The surface this binder covers is built mostly from helices. Small and medium hydrophobic side chains run across its middle, with an exposed phenylalanine and tryptophan toward one end and a glutamate and two arginines toward the other. It belongs to the phospholipid transport system transporter-binding protein of an unclassified Candidatus Kentron.

The target sequence: MTETVANADLRAAGQGKFSLSGELTFASVPYLWRKGKYPFPDADRVALDLGEVTHSDSAGLALMLEWLRQSRIRSAALEFRNVPKQMLSLARTAGIDSLLRPSEPRINHPPMRKS

The starting design, a 64-residue minibinder: MSIDEKEVEKIVEEVLKTYGDYIDLGEIIYLMELFPNGNSEKIKRLVKKILKKYIKVIKKELEQ

This is the structural model for those sequences.
Amino acid sequence: MTETVANADLRAAGQGKFSLSGELTFASVPYLWRKGKYPFPDADRVALDLGEVTHSDSAGLALMLEWLRQSRIRSAALEFRNVPKQMLSLARTAGIDSLLRPSEPRINHPPMRKS
Amino acid sequence: MSIDEKEVEKIVEEVLKTYGDYIDLGEIIYLMELFPNGNSEKIKRLVKKILKKYIKVIKKELEQ
């Protein structure tokens, strides 16, 4: 508890937009979780920009899925933007890349439907 | 508190069985924080297995 191991930060960018930066890993996800299990406002739409995320492991994927699950419980649309290639690659291996991608606005990646 | 790796594995498996299709990420994170000397590679591997199972469960939920 005395050691600062978090290398990730969640920032409000106004108008329902948020930005996540740093590494989403075993070491940093607990600190993000302590800020709230759904740290977004009670809004119909939330955009989360992942463009400053440098690296993720399965803990980071788990957090994104939990936030997506929480958004559905709240009838909110949580949209991930600028998902890094490393993170999409990891998500594809886990079979969840389609859950992290919007319908092709900026990333230009086709849906991965083949098993 | 003296918890060995086999006992942690047992607790984790019982938690997963008890919840069935529901796994609380907060409880997984709490388990990670119970081991503040936390460089046991076996415990990290065990929690990683739980995270993979968590991802599978939540994927199924979100696809319904």

All structures and binding effects here come from computation, not measurement. Each mutant is made from, and compared with, the best design so far, called the reference. At first that is the starting design, which meets the target mainly through its second and third helices.

We begin in helix 3 with L51E+K59I+E61W. Binder L51 rests on target A59, K59 lies against target G95 and I96, and E61 forms a salt bridge with target R69. Next to the reference, this mutant is predicted to bind worse. E51 hydrogen-bonds to target S58 and the A59 backbone, and W61 spreads over target R69, R72 and I73, but I59 keeps only target I96. The new contacts may not repay losing the salt bridge and partly burying a charge.

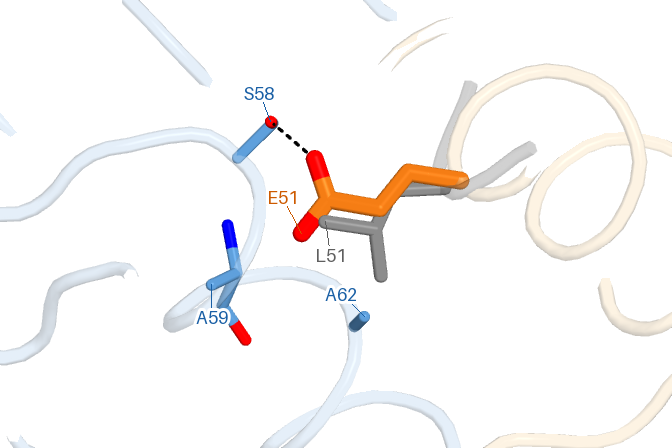
L51E beside target S58, A59 and A62, with the old side chain gray, the new one orange and target residues blue. The close-ups each come from a single predicted structure, whose polar contacts are dashed; the text follows the consensus of the predictions, so the two can differ.

In Y22F+Y54I+L62A, the original Y22 touches target R69, Y54 touches target A62 and hydrogen-bonds to E66, and L62 nestles among target L68, R69, R72 and L99. With these mutations in place, the binder is expected to bind far worse. No reliable bound structure emerges, though stripping a hydrogen bond and much hydrophobic surface from helix 3 is a plausible cause.

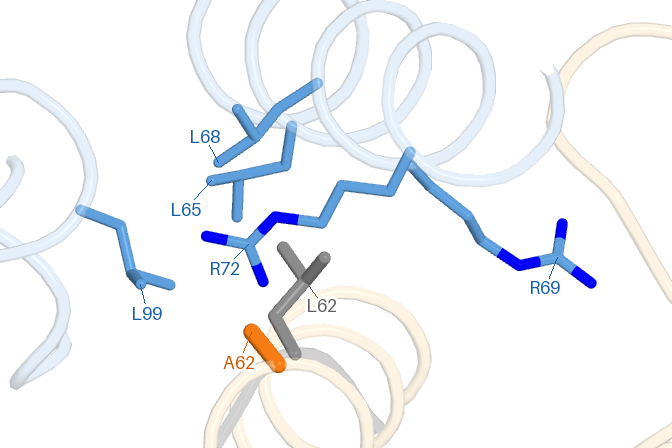
L62A among target L65, L68, R69, R72 and L99.

L25K+M32I moves to helix 2, where L25 sits among target W33, A62, L63 and E66, and M32 leans on target F26. Modelled binding falls sharply, and the binder's placement becomes uncertain. A charged lysine probably suits that largely nonpolar pocket poorly, although M32I may contribute.

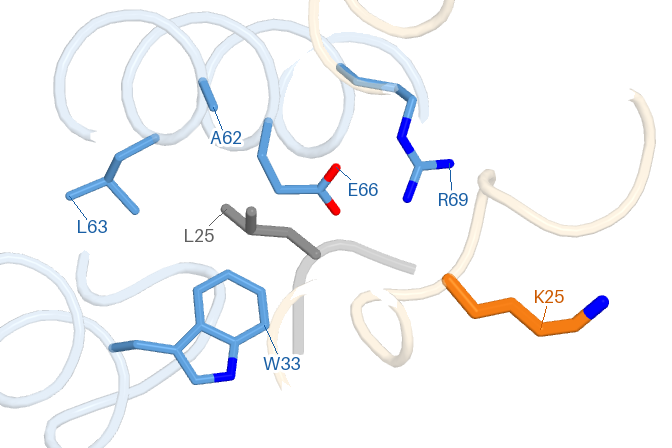
L25K, laid onto the earlier design's pose, with target W33, A62, L63 and E66.

L25Y+L62F puts rings in place of two leucines, one beside target W33 and the other between target L68 and L99. Predicted recognition of the target is poorer than in the reference. Both rings keep the leucines' neighbors, but the backbone hydrogen bond from position 62 to target R72 disappears, as does E61's salt bridge. The extra bulk may nudge the end of helix 3 out of position.

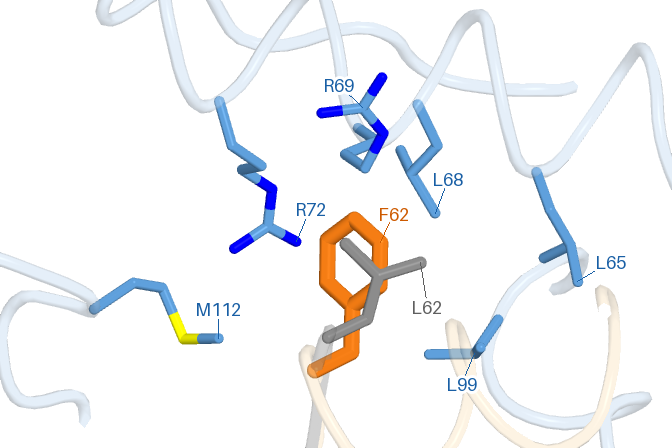
L62F with target L68, R69, R72 and L99.

Y54E+I58V+K59E alters the tyrosine bonded to target E66, the isoleucine on target L65 and R69, and the lysine on target G95 and I96. The predicted effect is much weaker binding. There is no dependable complex to inspect, but a glutamate at 54 could repel target E66.

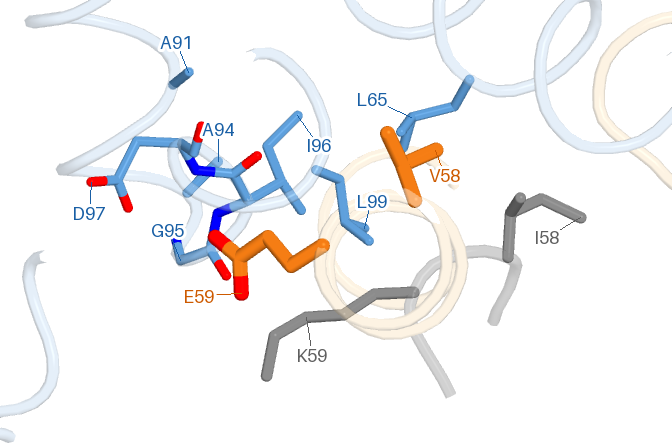
K59E and I58V, laid onto the earlier design's pose, near target L65, G95 and I96.

K44V+K59I+L62N spans helix 3, from K44 on target F26, through K59 on target G95 and I96, to L62 beside target L68 and L99. The binder is predicted to hold the target far less firmly, and it finds no convincing position. Polar asparagine may be a poor substitute between two target leucines, though its effect is not isolated.

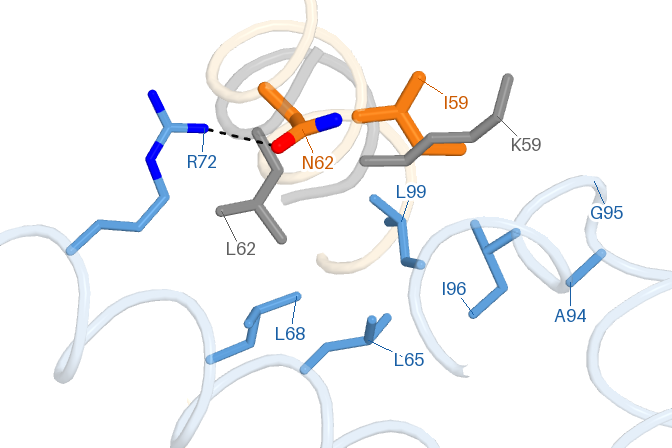
L62N and K59I with target L68, R72, G95, I96 and L99.

L25F+M32V+I58F changes the leucine by target W33, the methionine on target F26 and the isoleucine over target L65 and R69. Compared with the reference, computed binding is far worse. Without a trustworthy structure, contacts cannot say why. Reduced reach at 32 and crowding at 58 are both possible.

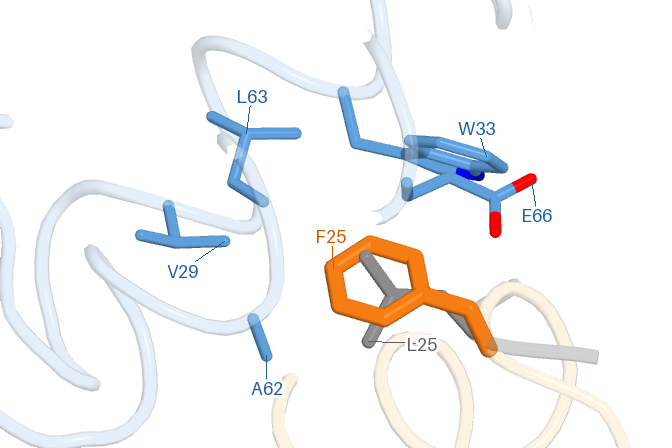
L25F with target V29, W33, A62, L63 and E66.

I58W+L62W replaces neighbors one helical turn apart, which together cover target L65, L68, R69, R72 and L99. With both tryptophans in place, the binder is expected to bind far worse. How it would sit is unclear, but two such large rings may keep the helix from lying close to the target.

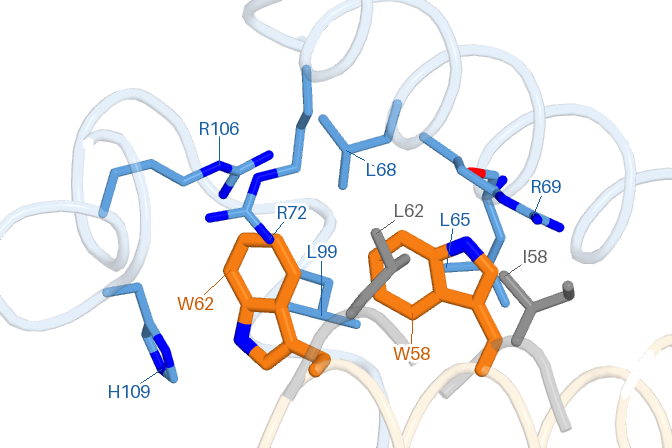
L62W and I58W near target L65, L68, R69, R72 and L99.

L25F+I29V+V47L involves L25 in the pocket by target W33, I29 on target P30 and W33, and V47 on target F26. The model expects binding to rise, and this mutant becomes the reference. F25 keeps the leucine's partners and also reaches target V29, while the other two positions keep theirs. Fuller occupation of the pocket is a reasonable explanation, though all three mutations share the credit. The earlier result with L25F probably owes more to its companions.

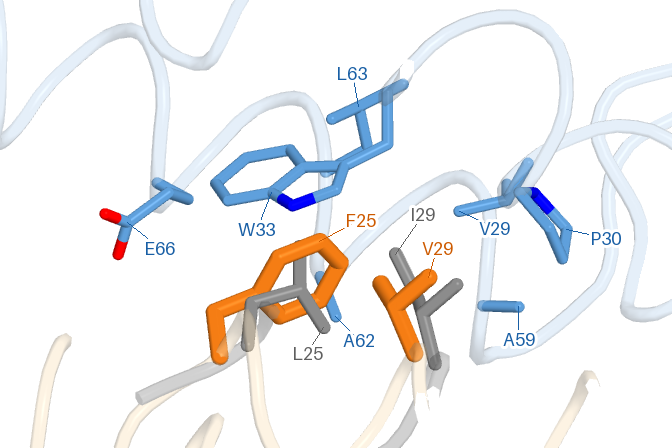
L25F and I29V with target V29, P30, W33, A62 and L63.

F25I+E63D changes that pocket phenylalanine and a glutamate that only grazes target G95 and S98. Modelled recognition is poorer than in the reference. I25 loses target V29 and L63, and D63 just brushes target L99. The shorter, branched isoleucine seems to leave the pocket underfilled.

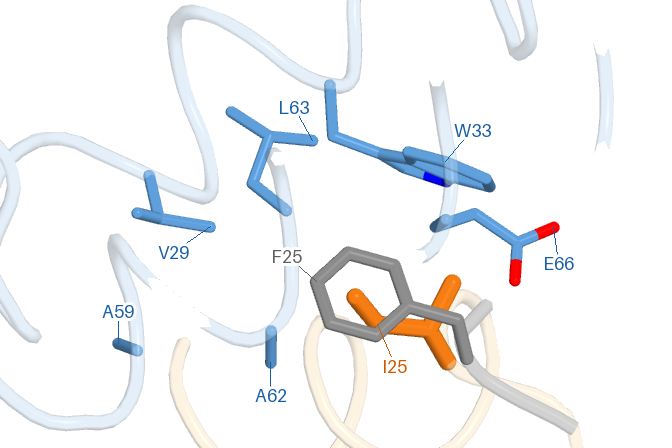
F25I with target V29, W33, A62, L63 and E66.

F35V+N37D falls in a binder loop, where F35 has no lasting target contact and N37 skims target A27. Predicted binding gets neither stronger nor weaker, so the reference stays. Neither new residue engages the target, which probably explains the tolerance.

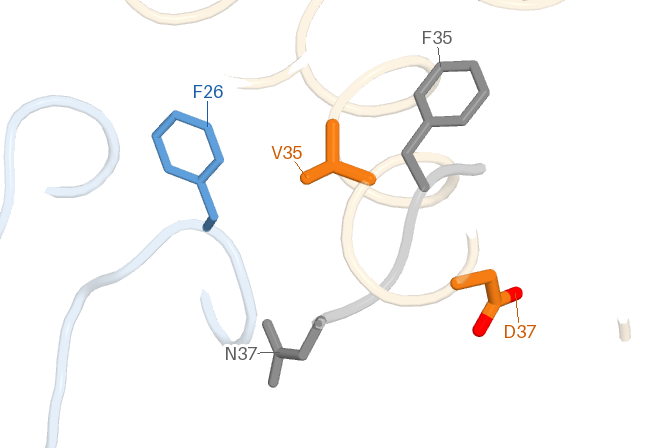
N37D and F35V near target F26, with the old binder laid onto the new pose.

In G26F+K59W+E61Q, binder G26 lies at the edge of target W33, K59 meets target G95 and I96, and E61 rests on target R69. The mutant is predicted to grip much less firmly. The new phenylalanine still hardly reaches target W33, W59 trades target G95 for L99, and Q61 nearly lets go of target R69. Bulk seems to be added for little return, though these contacts do not fully explain so large a drop.

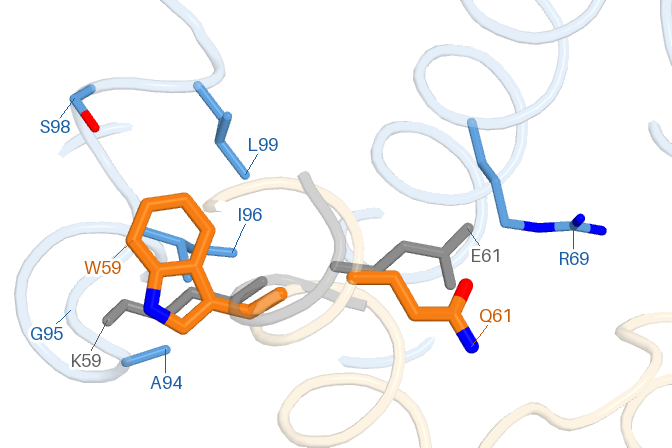
K59W and E61Q with target R69, G95, I96 and L99.

F25L+I58V+K59M restores leucine beside target W33, shortens the residue on target L65 and R69, and removes the charge by target G95 and I96. Against the reference, predicted binding is worse. L25 no longer reaches target V29, V58 keeps its partners, and M59 swaps target G95 for L99. Looser packing at 25 may again be part of the cost.

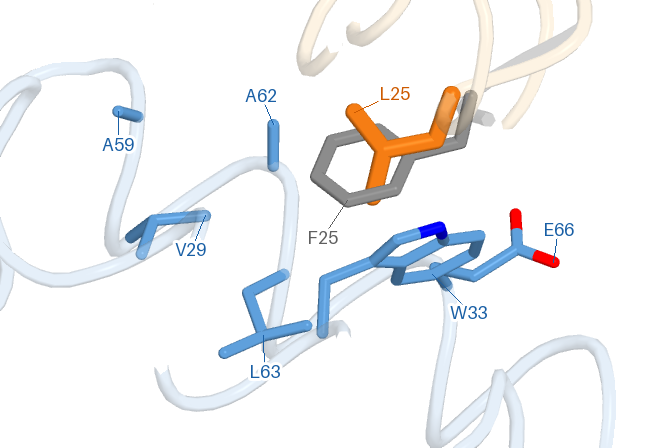
F25L with target V29, W33, A62, L63 and E66.

Y22E+S40D+I58M changes Y22, now only glancing off target R69, S40, which has no stable contact, and I58, on target L65 and R69. With these in place, expected binding is about the same, and the reference is kept. Neither new acidic residue settles on the target, while M58 covers the same partners as before. Flexible methionine apparently can stand in for isoleucine here.

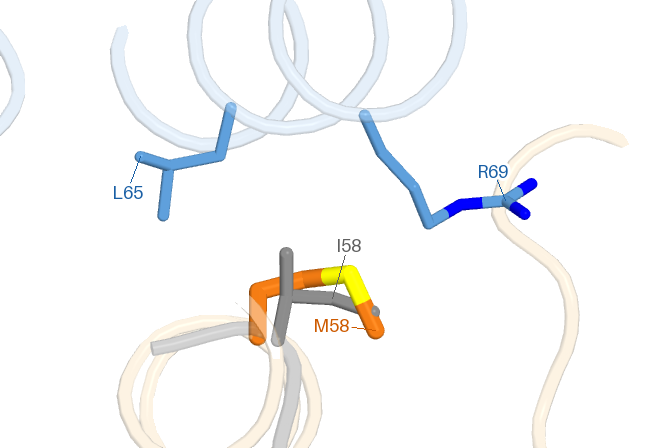
I58M with target L65 and R69.

F25W+I55L+I58L alters the ring beside target V29 and W33, along with I55 on target A62 and L65 and I58 on target L65 and R69. The model expects binding to fall. W25 keeps the same neighbors, L55 adds target L61, and L58 loses target R69. The contacts offer no clear explanation, so side-chain shape may matter more.

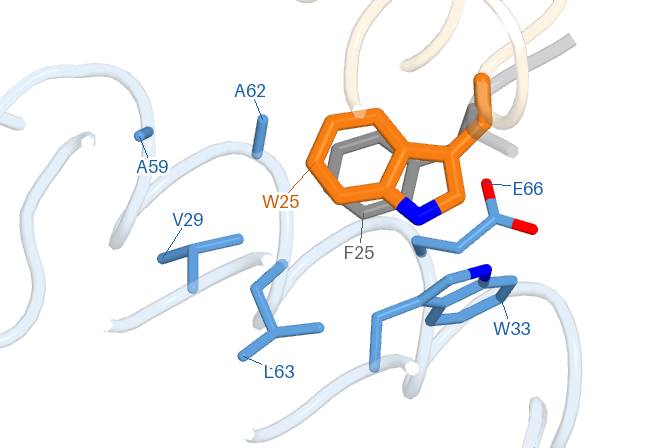
F25W with target V29, W33, A62, L63 and E66.

In I11L+F35V+L51V, only L51 starts at the interface, touching target F26, S58 and A59. Predicted recognition improves, making this the new reference. V51 keeps target F26 and S58 but drops A59, and L11 and V35 make no lasting contact. Contacts alone do not explain the gain. A compact valine might let the helices sit closer, or L11 might help the binder's own packing.

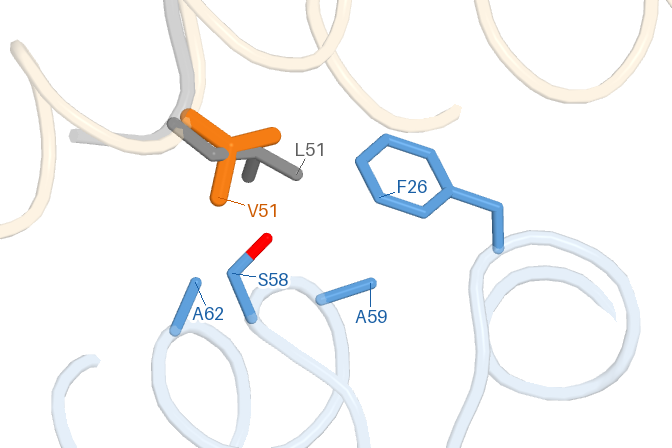
L51V with target F26, S58, A59 and A62.

P36K+E63M replaces a loop proline with no steady partner and a glutamate that just brushes target G95. The predicted effect is stronger binding, and both mutations join the reference. K36 stays off the target, while M63 settles on target L99 and I55 picks up target S58. E61 loses its salt bridge, so that pairing appears dispensable. Extending the hydrophobic face of helix 3 is a plausible reason for the gain, though P36K may contribute.

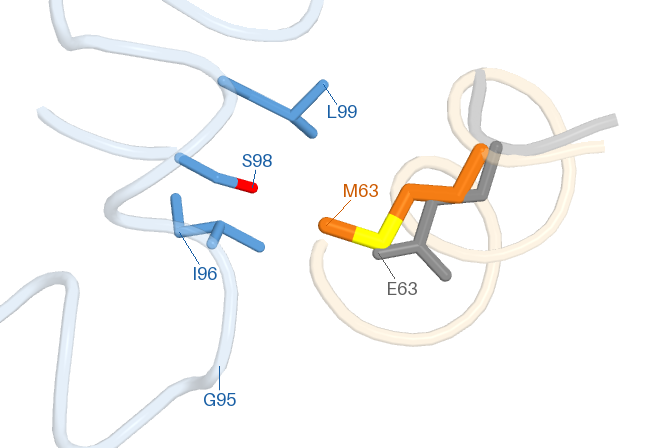
E63M with target G95, I96, S98 and L99.

Y54F+K59E+E61P changes the hydrogen-bond partner of target E66, the lysine on target G95 and I96, and the glutamate on target R69. The modelled binder holds the target far less firmly. F54 touches target E66 but cannot hydrogen-bond to it, E59 loses target G95, and P61 leaves the interface. Binder F25 and M63 also slip off target V29 and L99, respectively. Proline may distort helix 3, compounding the missing hydroxyl.

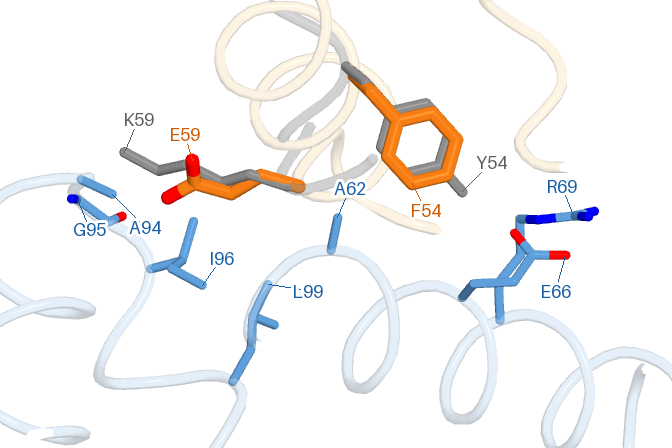
Y54F and K59E with target A62, E66, G95 and I96.

V29Y+I55Y replaces binder V29, on target P30 and W33, and I55, on target S58, A62 and L65. Next to the reference, this mutant is predicted to bind far worse. No credible bound arrangement appears, perhaps because one or both tyrosines are too large to fit between closely packed helices.

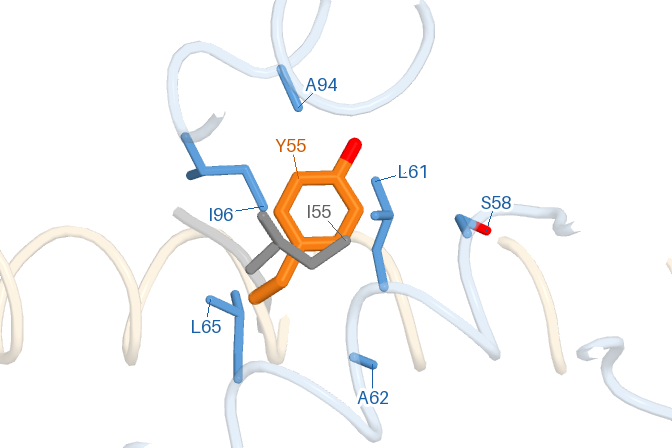
I55Y with target S58, L61, A62, L65 and I96.

The best design overall is the reference reached with P36K+E63M. It carries I11L+L25F+I29V+F35V+P36K+V47L+L51V+E63M, has a confidently modelled interface, and is predicted to bind far better than the start.

Its sequence: MSIDEKEVEKLVEEVLKTYGDYIDFGEIVYLMELVKNGNSEKIKRLLKKIVKKYIKVIKKELMQ

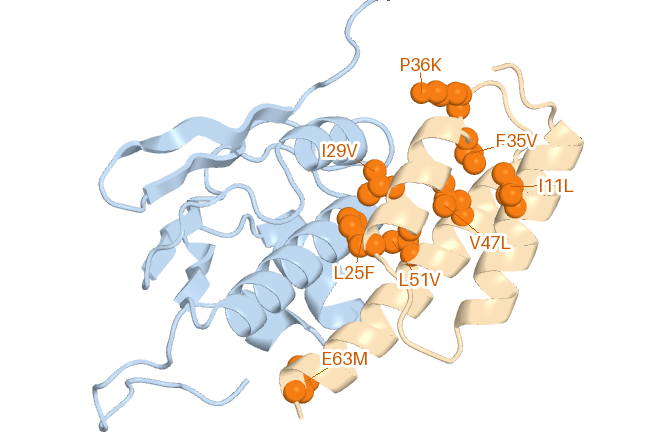
The whole final complex, with the target pale blue, the binder pale orange and side chains that differ from the start as orange spheres.

For this target, the predictions favor two helices presenting a closely fitted hydrophobic face. On binder helix 2, that means phenylalanine at 25, filling the pocket formed by target V29, W33, A62, L63 and E66, supported by a small branched residue at 29 and methionine at 32. On helix 3, they favor leucine at 47 and valine at 51 against target F26, tyrosine at 54 to hydrogen-bond with target E66, and isoleucine at 55. Farther along, they favor isoleucine or methionine at 58, lysine at 59 by target G95 and I96, and leucine at 62 with methionine at 63 around target L99. Binder loop positions away from the interface appear more forgiving.

The predictions disfavor charge at binder positions 25, 51 and 54, large rings at 29, 55, 58 and 62, a tiny or polar residue at 62, and proline within helix 3. Because every mutant combines mutations, these preferences are inferred from combinations. The common thread is to match each side chain to the space available, since added hydrophobic bulk alone does not reliably improve predicted binding.